Client: The target is a DUF3010 family protein from Photobacterium.

Target sequence: MKIFAVELKGNEAFLCLLSLNQGMFSIPDCRSQKLVLNNAFDNEQMRHFQKTFQKLVEDYQVEKVVIKTRETRGKQAGSAESFKMETAIQLIQDLDVAFISNADIKQKLKHNPLSIDFRGTGLRQFQENAFVAGYAFLSK

Starting antibody Fv, numbered sequentially along each chain: VH: EVQLVESGGGLVQPGGSLRLSCAASGFTFSRYTMVWVRQAPGKGLEWVAFIIASSDDTYYADTMKGRFTISRDNSKNTLYLQMNSLRAEDTAVYYCTRLIQLIQLLDVWGQGTLVTVSS VL: DIQMTQSPSSLSASVGDRVTITCSASSSVDFIYWYQQKPGKSPKPWIYRTSNLESGVPSRFSGSGSGTDFTLTISSLQPEDFATYYCQHHDGNSITFGQGTKVEIK

Folding the sequences together gives this model.
Amino acid sequence: MKIFAVELKGNEAFLCLLSLNQGMFSIPDCRSQKLVLNNAFDNEQMRHFQKTFQKLVEDYQVEKVVIKTRETRGKQAGSAESFKMETAIQLIQDLDVAFISNADIKQKLKHNPLSIDFRGTGLRQFQENAFVAGYAFLSK
Amino acid sequence: EVQLVESGGGLVQPGGSLRLSCAASGFTFSRYTMVWVRQAPGKGLEWVAFIIASSDDTYYADTMKGRFTISRDNSKNTLYLQMNSLRAEDTAVYYCTRLIQLIQLLDVWGQGTLVTVSS
Amino acid sequence: DIQMTQSPSSLSASVGDRVTITCSASSSVDFIYWYQQKPGKSPKPWIYRTSNLESGVPSRFSGSGSGTDFTLTISSLQPEDFATYYCQHHDGNSITFGQGTKVEIK
Repeated sequence: MKIFAVELKGNEAFLCLLSLNQGMFSIPDCRSQKLVLNNAFDNEQMRHFQKTFQKLVEDYQVEKVVIKTRETRGKQAGSAESFKMETAIQLIQDLDVAFISNADIKQKLKHNPLSIDFRGTGLRQFQENAFVAGYAFLSK
Repeated sequence: EVQLVESGGGLVQPGGSLRLSCAASGFTFSRYTMVWVRQAPGKGLEWVAFIIASSDDTYYADTMKGRFTISRDNSKNTLYLQMNSLRAEDTAVYYCTRLIQLIQLLDVWGQGTLVTVSS
Repeated sequence: DIQMTQSPSSLSASVGDRVTITCSASSSVDFIYWYQQKPGKSPKPWIYRTSNLESGVPSRFSGSGSGTDFTLTISSLQPEDFATYYCQHHDGNSITFGQGTKVEIK
């Protein structure tokens, strides 16, 4: 299964392409490490974000998008832009979108520790949370 | 600290059989995909087989299919290679190596064990 | 399966020279891996995912390339770099090595 793991933070979507086939994890090459929503009050910018994300999903033959959840209320709540980006992704025609919480991630990592330090992956530092969410989602 | 130690190599006649072992230590053996790679004298590296950690599914190079069987015993931290119908072309040093699945790297190698197939 | 062809098969160079080894794939691949092997020793991981140096590998080594053509470069050859270098590829179901490039110091 090839997935796009996503962390939505501020006006940015941090991306990580991950694959698990027959028990073999891999990190496929991906041309984009993040997307930016420049102006959430501009309809064309919202459509551009959605179309760009859809193009990535199509080009990399992604089977499922996995979004790390965030709080909707309180001091630690996600930005308004993050929920707009999430909605734009969910509305992409025929896209399978799943969610994973911090609690689920923590539980999965306890039972499935990473075999290497994150820096050994070669991913950008800002991709770490997306990577860990995707790894946890794919783990038993 | 992480170590792989191959054993069971030796001289065998064509058509014979041999079983190689690889003793693993210093890591959680059951969590890693394990690999056999061989090297004929004066030649390059050639992949033989691997066995996947989570499913115990096995994969073989085409030239080894039907003759060689990779297996593992997680309770003994040991990887095996059963070699049947041996030919002179199977003469090589056989390495046990560990795959870091996430980055697909063969990170730890044993010292190798020599198999000689000769009359 | 994808074949990996290294060039040259061997080379001799002086200490301080820039050395380049090539690895060509029969069809496009995402990443390739490099291993160093000294005579009588087991291979060591050297470069992974095309351009990432393994821990302890000197910064004079670099890896690059995309598609079908990949290189390992030593910016200033040192006596300890005398070895055979192998490129390698995973396709998920199999592992393929290049035939090796032997580097000798003049």

Consultant: All structures and binding effects here are computed, not measured, and may be mistaken.

Client: Heavy T33, in CDR-H1, only grazes target M24. True or false: the T33L mutant would outperform the starting design.

Consultant: False, it is predicted to underperform. Leucine packs against M24, and heavy Y59 and Q101 gain contacts, but heavy I103 loses target I116. That loss may outweigh the gains.

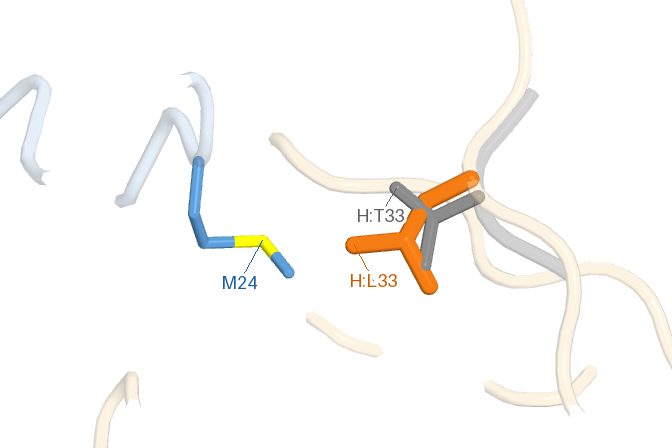
Heavy T33L beside target M24, with the old side chain gray, the new one orange and target residues blue. Here and below, any dashes link polar atoms that lie close in one sampled model; a bond that most other predictions lack is treated as absent in the text.

Client: Heavy L102, in CDR-H3, rests against target F25, I116 and F131. Is L102Y worth synthesizing for tighter binding?

Consultant: No, predicted binding is far worse. The mutant has no reliable bound arrangement, so I can only infer that tyrosine's bulk and hydroxyl suit this hydrophobic patch poorly.

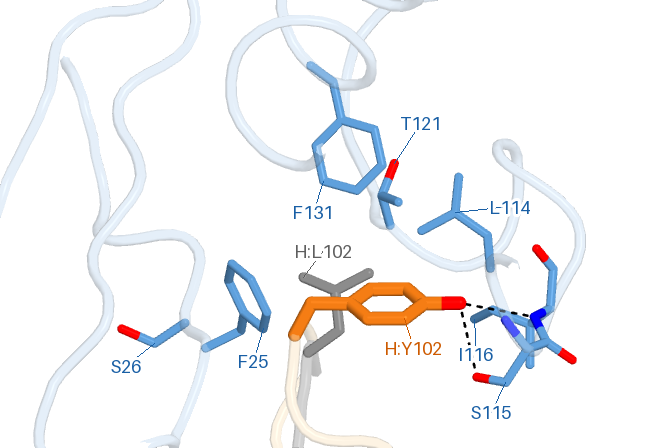
Heavy L102Y among target F25, L114, I116 and F131.

Client: Consider heavy Y32F, F50W and I52S with light E54A. Heavy Y32 touches target S115, F50 touches M24, and I52 touches Q22 and G23; light E54 has no lasting contact. Does the set raise, lower or preserve binding?

Consultant: It raises predicted binding and becomes the incumbent. Heavy F32 and W50 keep their partners, while heavy S52 and light A54 make no stable contact. Heavy D57, Q101 and Q104 gain packing on target Q22, F25 and S26, respectively. Tryptophan may cover M24 better, but no single edit can take the credit.

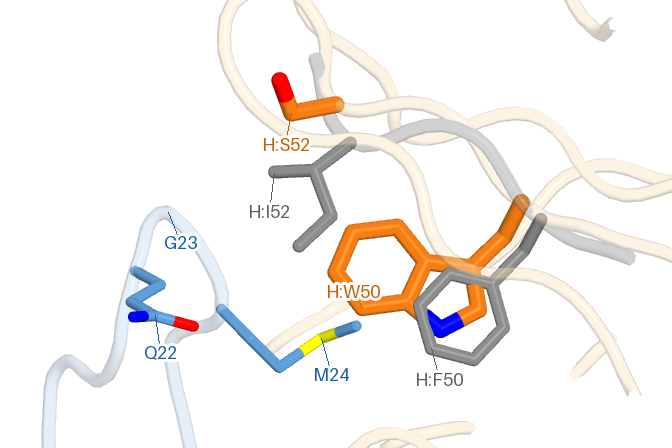
Heavy F50W and I52S near target Q22, G23 and M24.

Client: Light Y48, a framework residue, lies against target G120 and hydrogen-bonds to its backbone. Tighter or looser after Y48L?

Consultant: Looser, by prediction. Leucine loses hold of the target, and light R49 stops packing on target I27. New contacts elsewhere apparently cannot replace tyrosine's reach and hydroxyl.

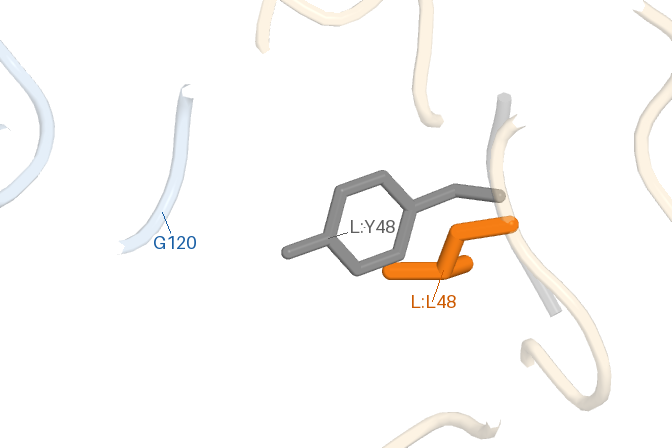
Light Y48L near target G120.

Client: In the incumbent, heavy T33 still only brushes target M24. Would T33L disrupt binding here?

Consultant: No, it enhances predicted binding, and this mutant takes over. Leucine packs on M24, and heavy L102 gains a backbone hydrogen bond with target I27, although heavy Q101 loses its M24 packing and its bond to target F25. This time heavy I103 is not dislodged. Perhaps the changed neighbors at heavy 50 and 52 accommodate leucine better.

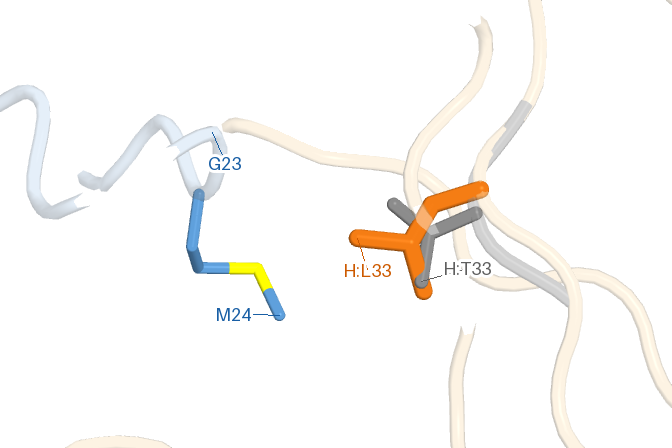
Heavy T33L beside target G23 and M24.

Client: Heavy Y59, in CDR-H2, both packs on and hydrogen-bonds to target Q22. Would dropping Y59R from the panel mean missing a better binder?

Consultant: No, drop it; predicted binding falls sharply. Arginine keeps a hydrogen bond to Q22 but not the packing, and heavy L102 loses its backbone bond to target I27. A long, positively charged side chain may be unwelcome here.

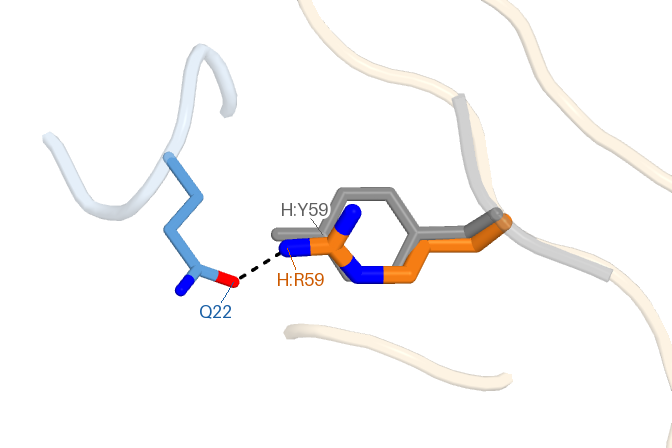
Heavy Y59R beside target Q22.

Client: Heavy S54, in CDR-H2, skims target K140. True or false: the S54V mutant would beat the incumbent.

Consultant: False, it is expected to bind less well. Valine finds no lasting contact, so it may simply put a greasy group where a small polar one sits comfortably.

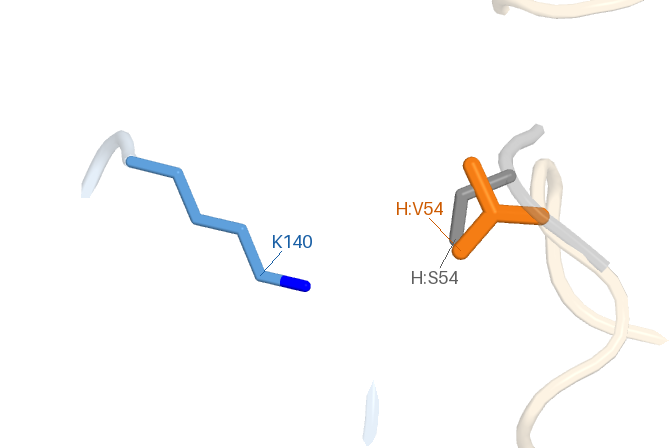
Heavy S54V near target K140.

Client: Light F31, in CDR-L1, lies against target P28 and D29. Is F31M worth making?

Consultant: No, the prediction is weaker binding. Methionine keeps both contacts and light D30 gains a bond to the target D29 backbone, but heavy L102 loses its bond to target I27. A flexible chain may cover proline less well than a flat ring.

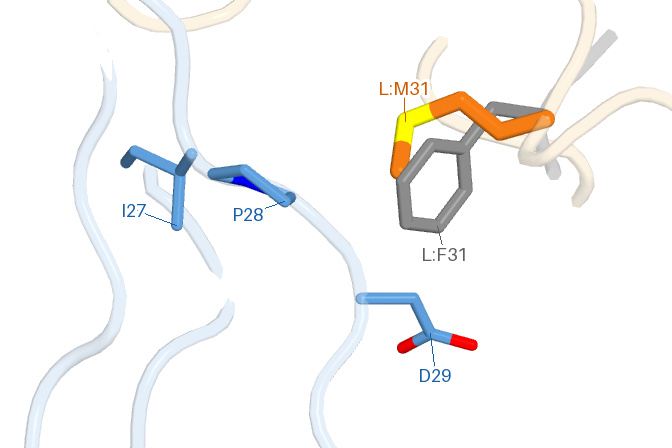
Light F31M beside target I27, P28 and D29.

Client: Consider light F31I, replacing that same ring on target P28 and D29. Does it raise, lower or preserve binding?

Consultant: It lowers predicted binding steeply. Isoleucine touches both residues, and light D30 and R49 gain bonds to the target backbone, but heavy L102 stops packing on target I27. The branched shape may shift how the antibody sits; hydrophobicity alone seems insufficient.

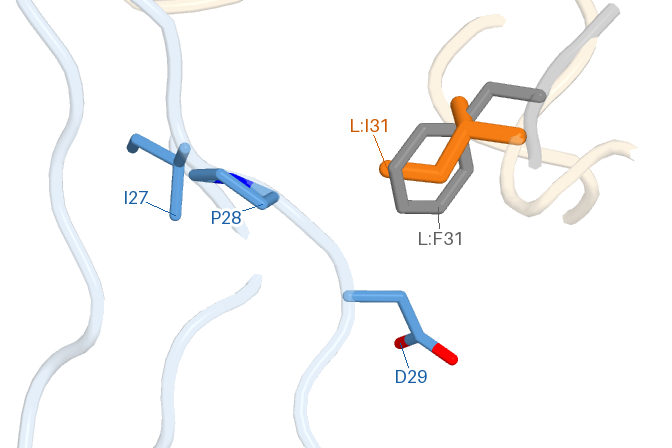
Light F31I beside target I27, P28 and D29.

Client: Heavy I100, in CDR-H3, leans on target I116. Tighter or looser after I100D?

Consultant: Much looser, the prediction says, with no dependable bound structure. Aspartate probably trades a hydrophobic contact for a charge that is costly to bury.

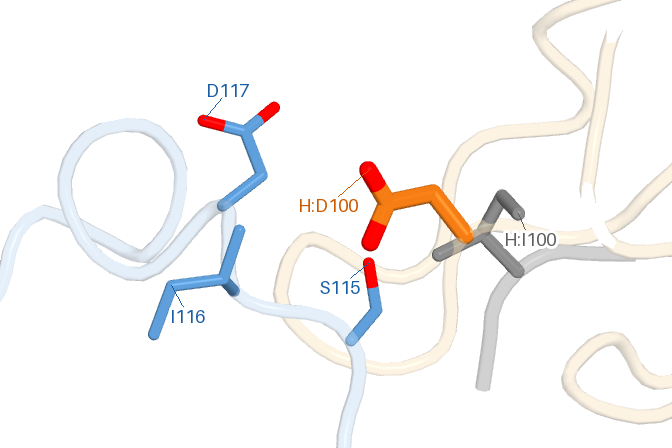
Heavy I100D near target S115, I116 and D117.

Client: Heavy L99, in CDR-H3, packs against target M24. Would L99Y disrupt binding?

Consultant: Yes, modelled binding weakens. Tyrosine still packs on M24, so the contacts don't explain the decline. Crowding is one possibility.

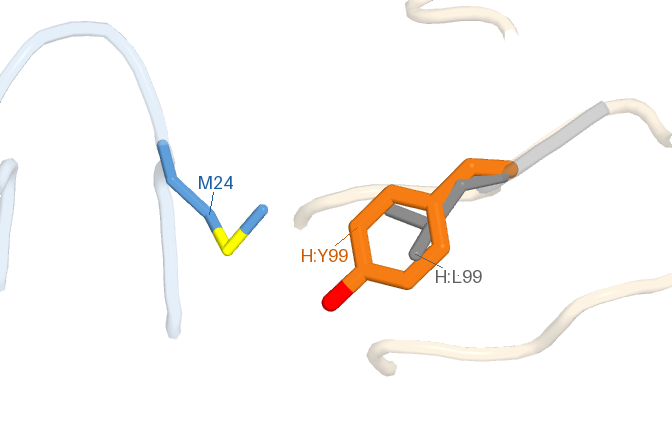
Heavy L99Y beside target M24.

Client: I'm tempted to drop light F31Y, which adds a hydroxyl to the ring on target P28 and D29. Would I miss a better binder?

Consultant: No, predicted binding declines. Tyrosine keeps the packing and even adds a hydrogen bond to D29. That bond may not repay the cost of stripping water from both groups, leaving phenylalanine ahead of all three replacements.

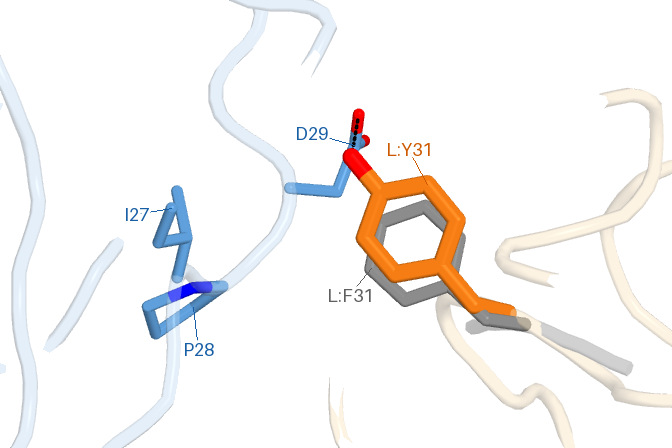
Light F31Y beside target I27, P28 and D29.

Client: Heavy Q101, in CDR-H3, now packs on target F25 and hydrogen-bonds to the target G23 backbone. True or false: the Q101D mutant would outperform the incumbent.

Consultant: True, it is predicted to, and it becomes the incumbent. Aspartate packs on target M24 and F25 and bonds to the F25 backbone instead. Its short side chain may be well placed to accept a hydrogen bond from that strand, enough to offset losing heavy L102's bond to target I27 and heavy Q104's packing on target S26.

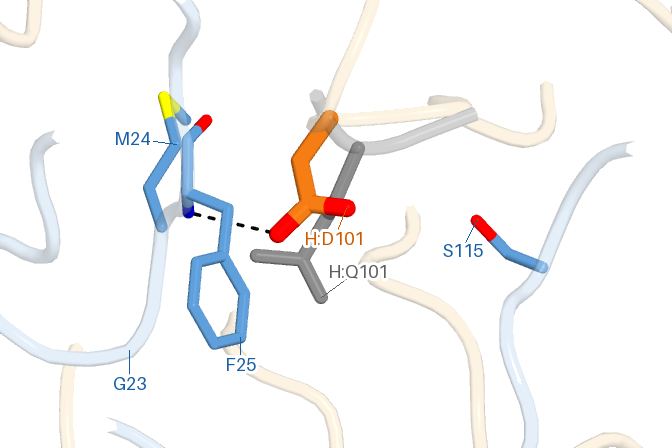
Heavy Q101D near target G23, M24 and F25.

Client: Light R49, in CDR-L2, packs on target I27 and hydrogen-bonds to its backbone. Is R49G worth synthesizing?

Consultant: No, it is expected to bind worse. Glycine has no side chain to supply either interaction, which likely explains the loss.

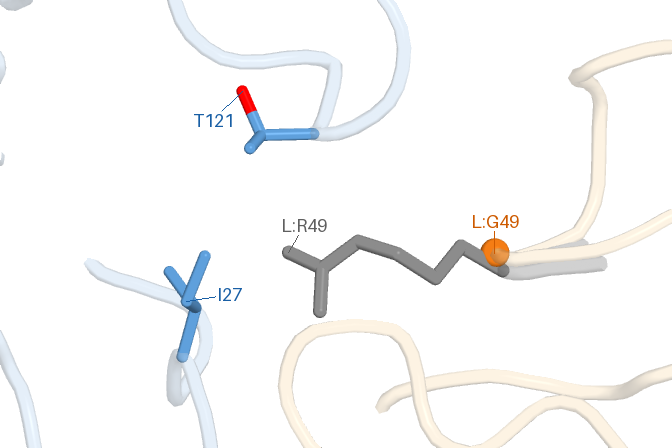
Light R49G near target I27 and T121.

Client: Consider heavy R31N, in CDR-H1, where arginine rests on target P113. Does it raise, lower or preserve binding?

Consultant: It roughly preserves predicted binding, so the incumbent stays. Asparagine hardly reaches P113, suggesting that this contact contributes little.

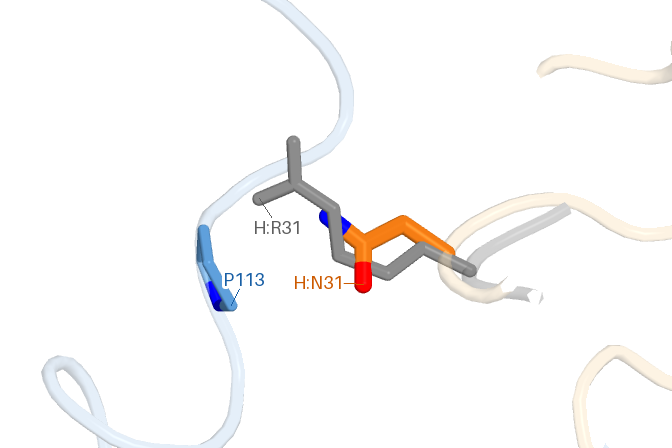
Heavy R31N near target P113.

Client: Take heavy D101S and L102F with light D30F and Y48W. Heavy D101 holds target M24 and F25, and L102 nestles among target F25, I27, I116, F131 and Y135. Light D30 touches the like-charged target D29, and light Y48 bonds to target G120. Tighter or looser?

Consultant: Far looser, as modelled. Heavy F102 additionally reaches target L18 and L114 and forms backbone bonds with F25 and I27. However, heavy S101 keeps only its F25 bond, light F30 scarcely meets D29, and light W48 swaps the G120 bond for packing on target T121. Heavy I103 also moves from I116 to T121. The larger rings may displace their neighbors, but the blame can't be assigned to one edit.

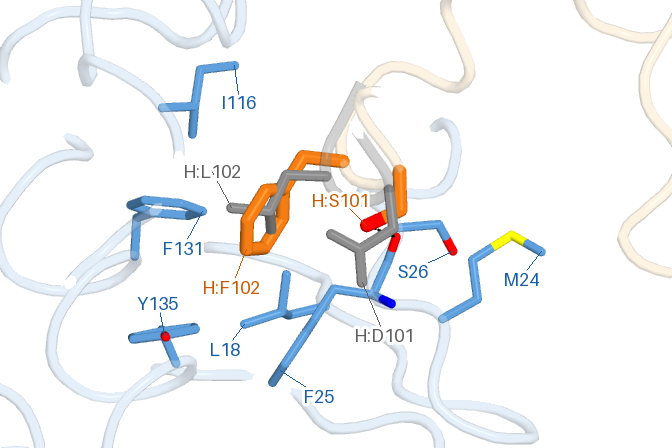
Heavy L102F and D101S among target L18, M24, F25, I116, F131 and Y135.

Client: Would heavy Y59H disrupt binding, given tyrosine's packing and hydrogen bond with target Q22?

Consultant: No, predicted binding looks undisturbed, and the incumbent stays. Histidine has no stable target contact, so those Q22 interactions seem dispensable. Arginine's penalty therefore more likely reflects its own charge or length.

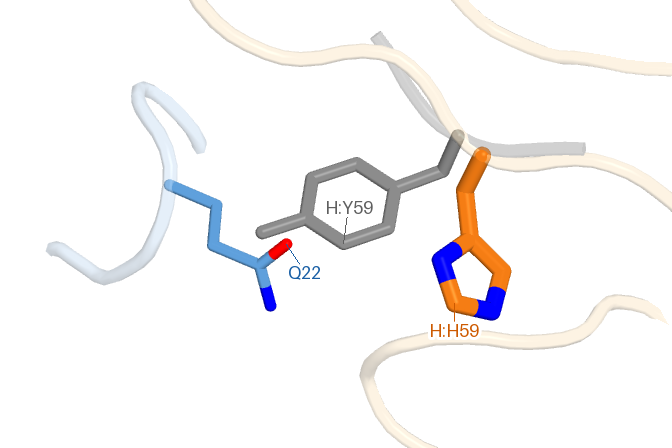
Heavy Y59H near target Q22.

Client: Which design comes out best overall?

Consultant: The one carrying heavy Y32F, T33L, F50W, I52S and Q101D with light E54A. It is predicted to bind far better than the start, with a confidently modelled interface that includes a salt bridge from heavy D56 to target K140.

Final sequence: VH: EVQLVESGGGLVQPGGSLRLSCAASGFTFSRFLMVWVRQAPGKGLEWVAWISASSDDTYYADTMKGRFTISRDNSKNTLYLQMNSLRAEDTAVYYCTRLIDLIQLLDVWGQGTLVTVSS VL: DIQMTQSPSSLSASVGDRVTITCSASSSVDFIYWYQQKPGKSPKPWIYRTSNLASGVPSRFSGSGSGTDFTLTISSLQPEDFATYYCQHHDGNSITFGQGTKVEIK

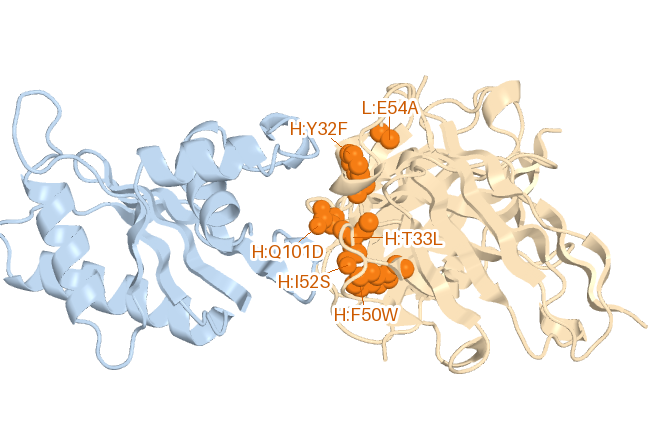
The whole final complex, with the target pale blue, the binder pale orange and side chains that differ from the start as orange spheres.

Client: What does this target want from a binder?

Consultant: The predictions favor aliphatic side chains in CDR-H3: heavy L102 in the patch formed by target F25, I27, I116, F131 and Y135, with heavy I100 and I103 against I116. Around target M24 they favor heavy W50 and L33, though leucine helps only alongside the earlier set of edits. Target backbone hydrogen bonds also appear to matter: heavy D101 to F25, light R49 to I27 and light Y48 to G120. Light 31, by target P28 and D29, does best as phenylalanine.

The predictions tolerate asparagine at heavy 31 and histidine at heavy 59. They argue against aspartate at heavy 100, arginine at heavy 59, tyrosine at heavy 99 or 102, valine at heavy 54, and shortening light 48 or 49. An extra contact is not enough by itself, since several mutants gain one and still have weaker predicted binding.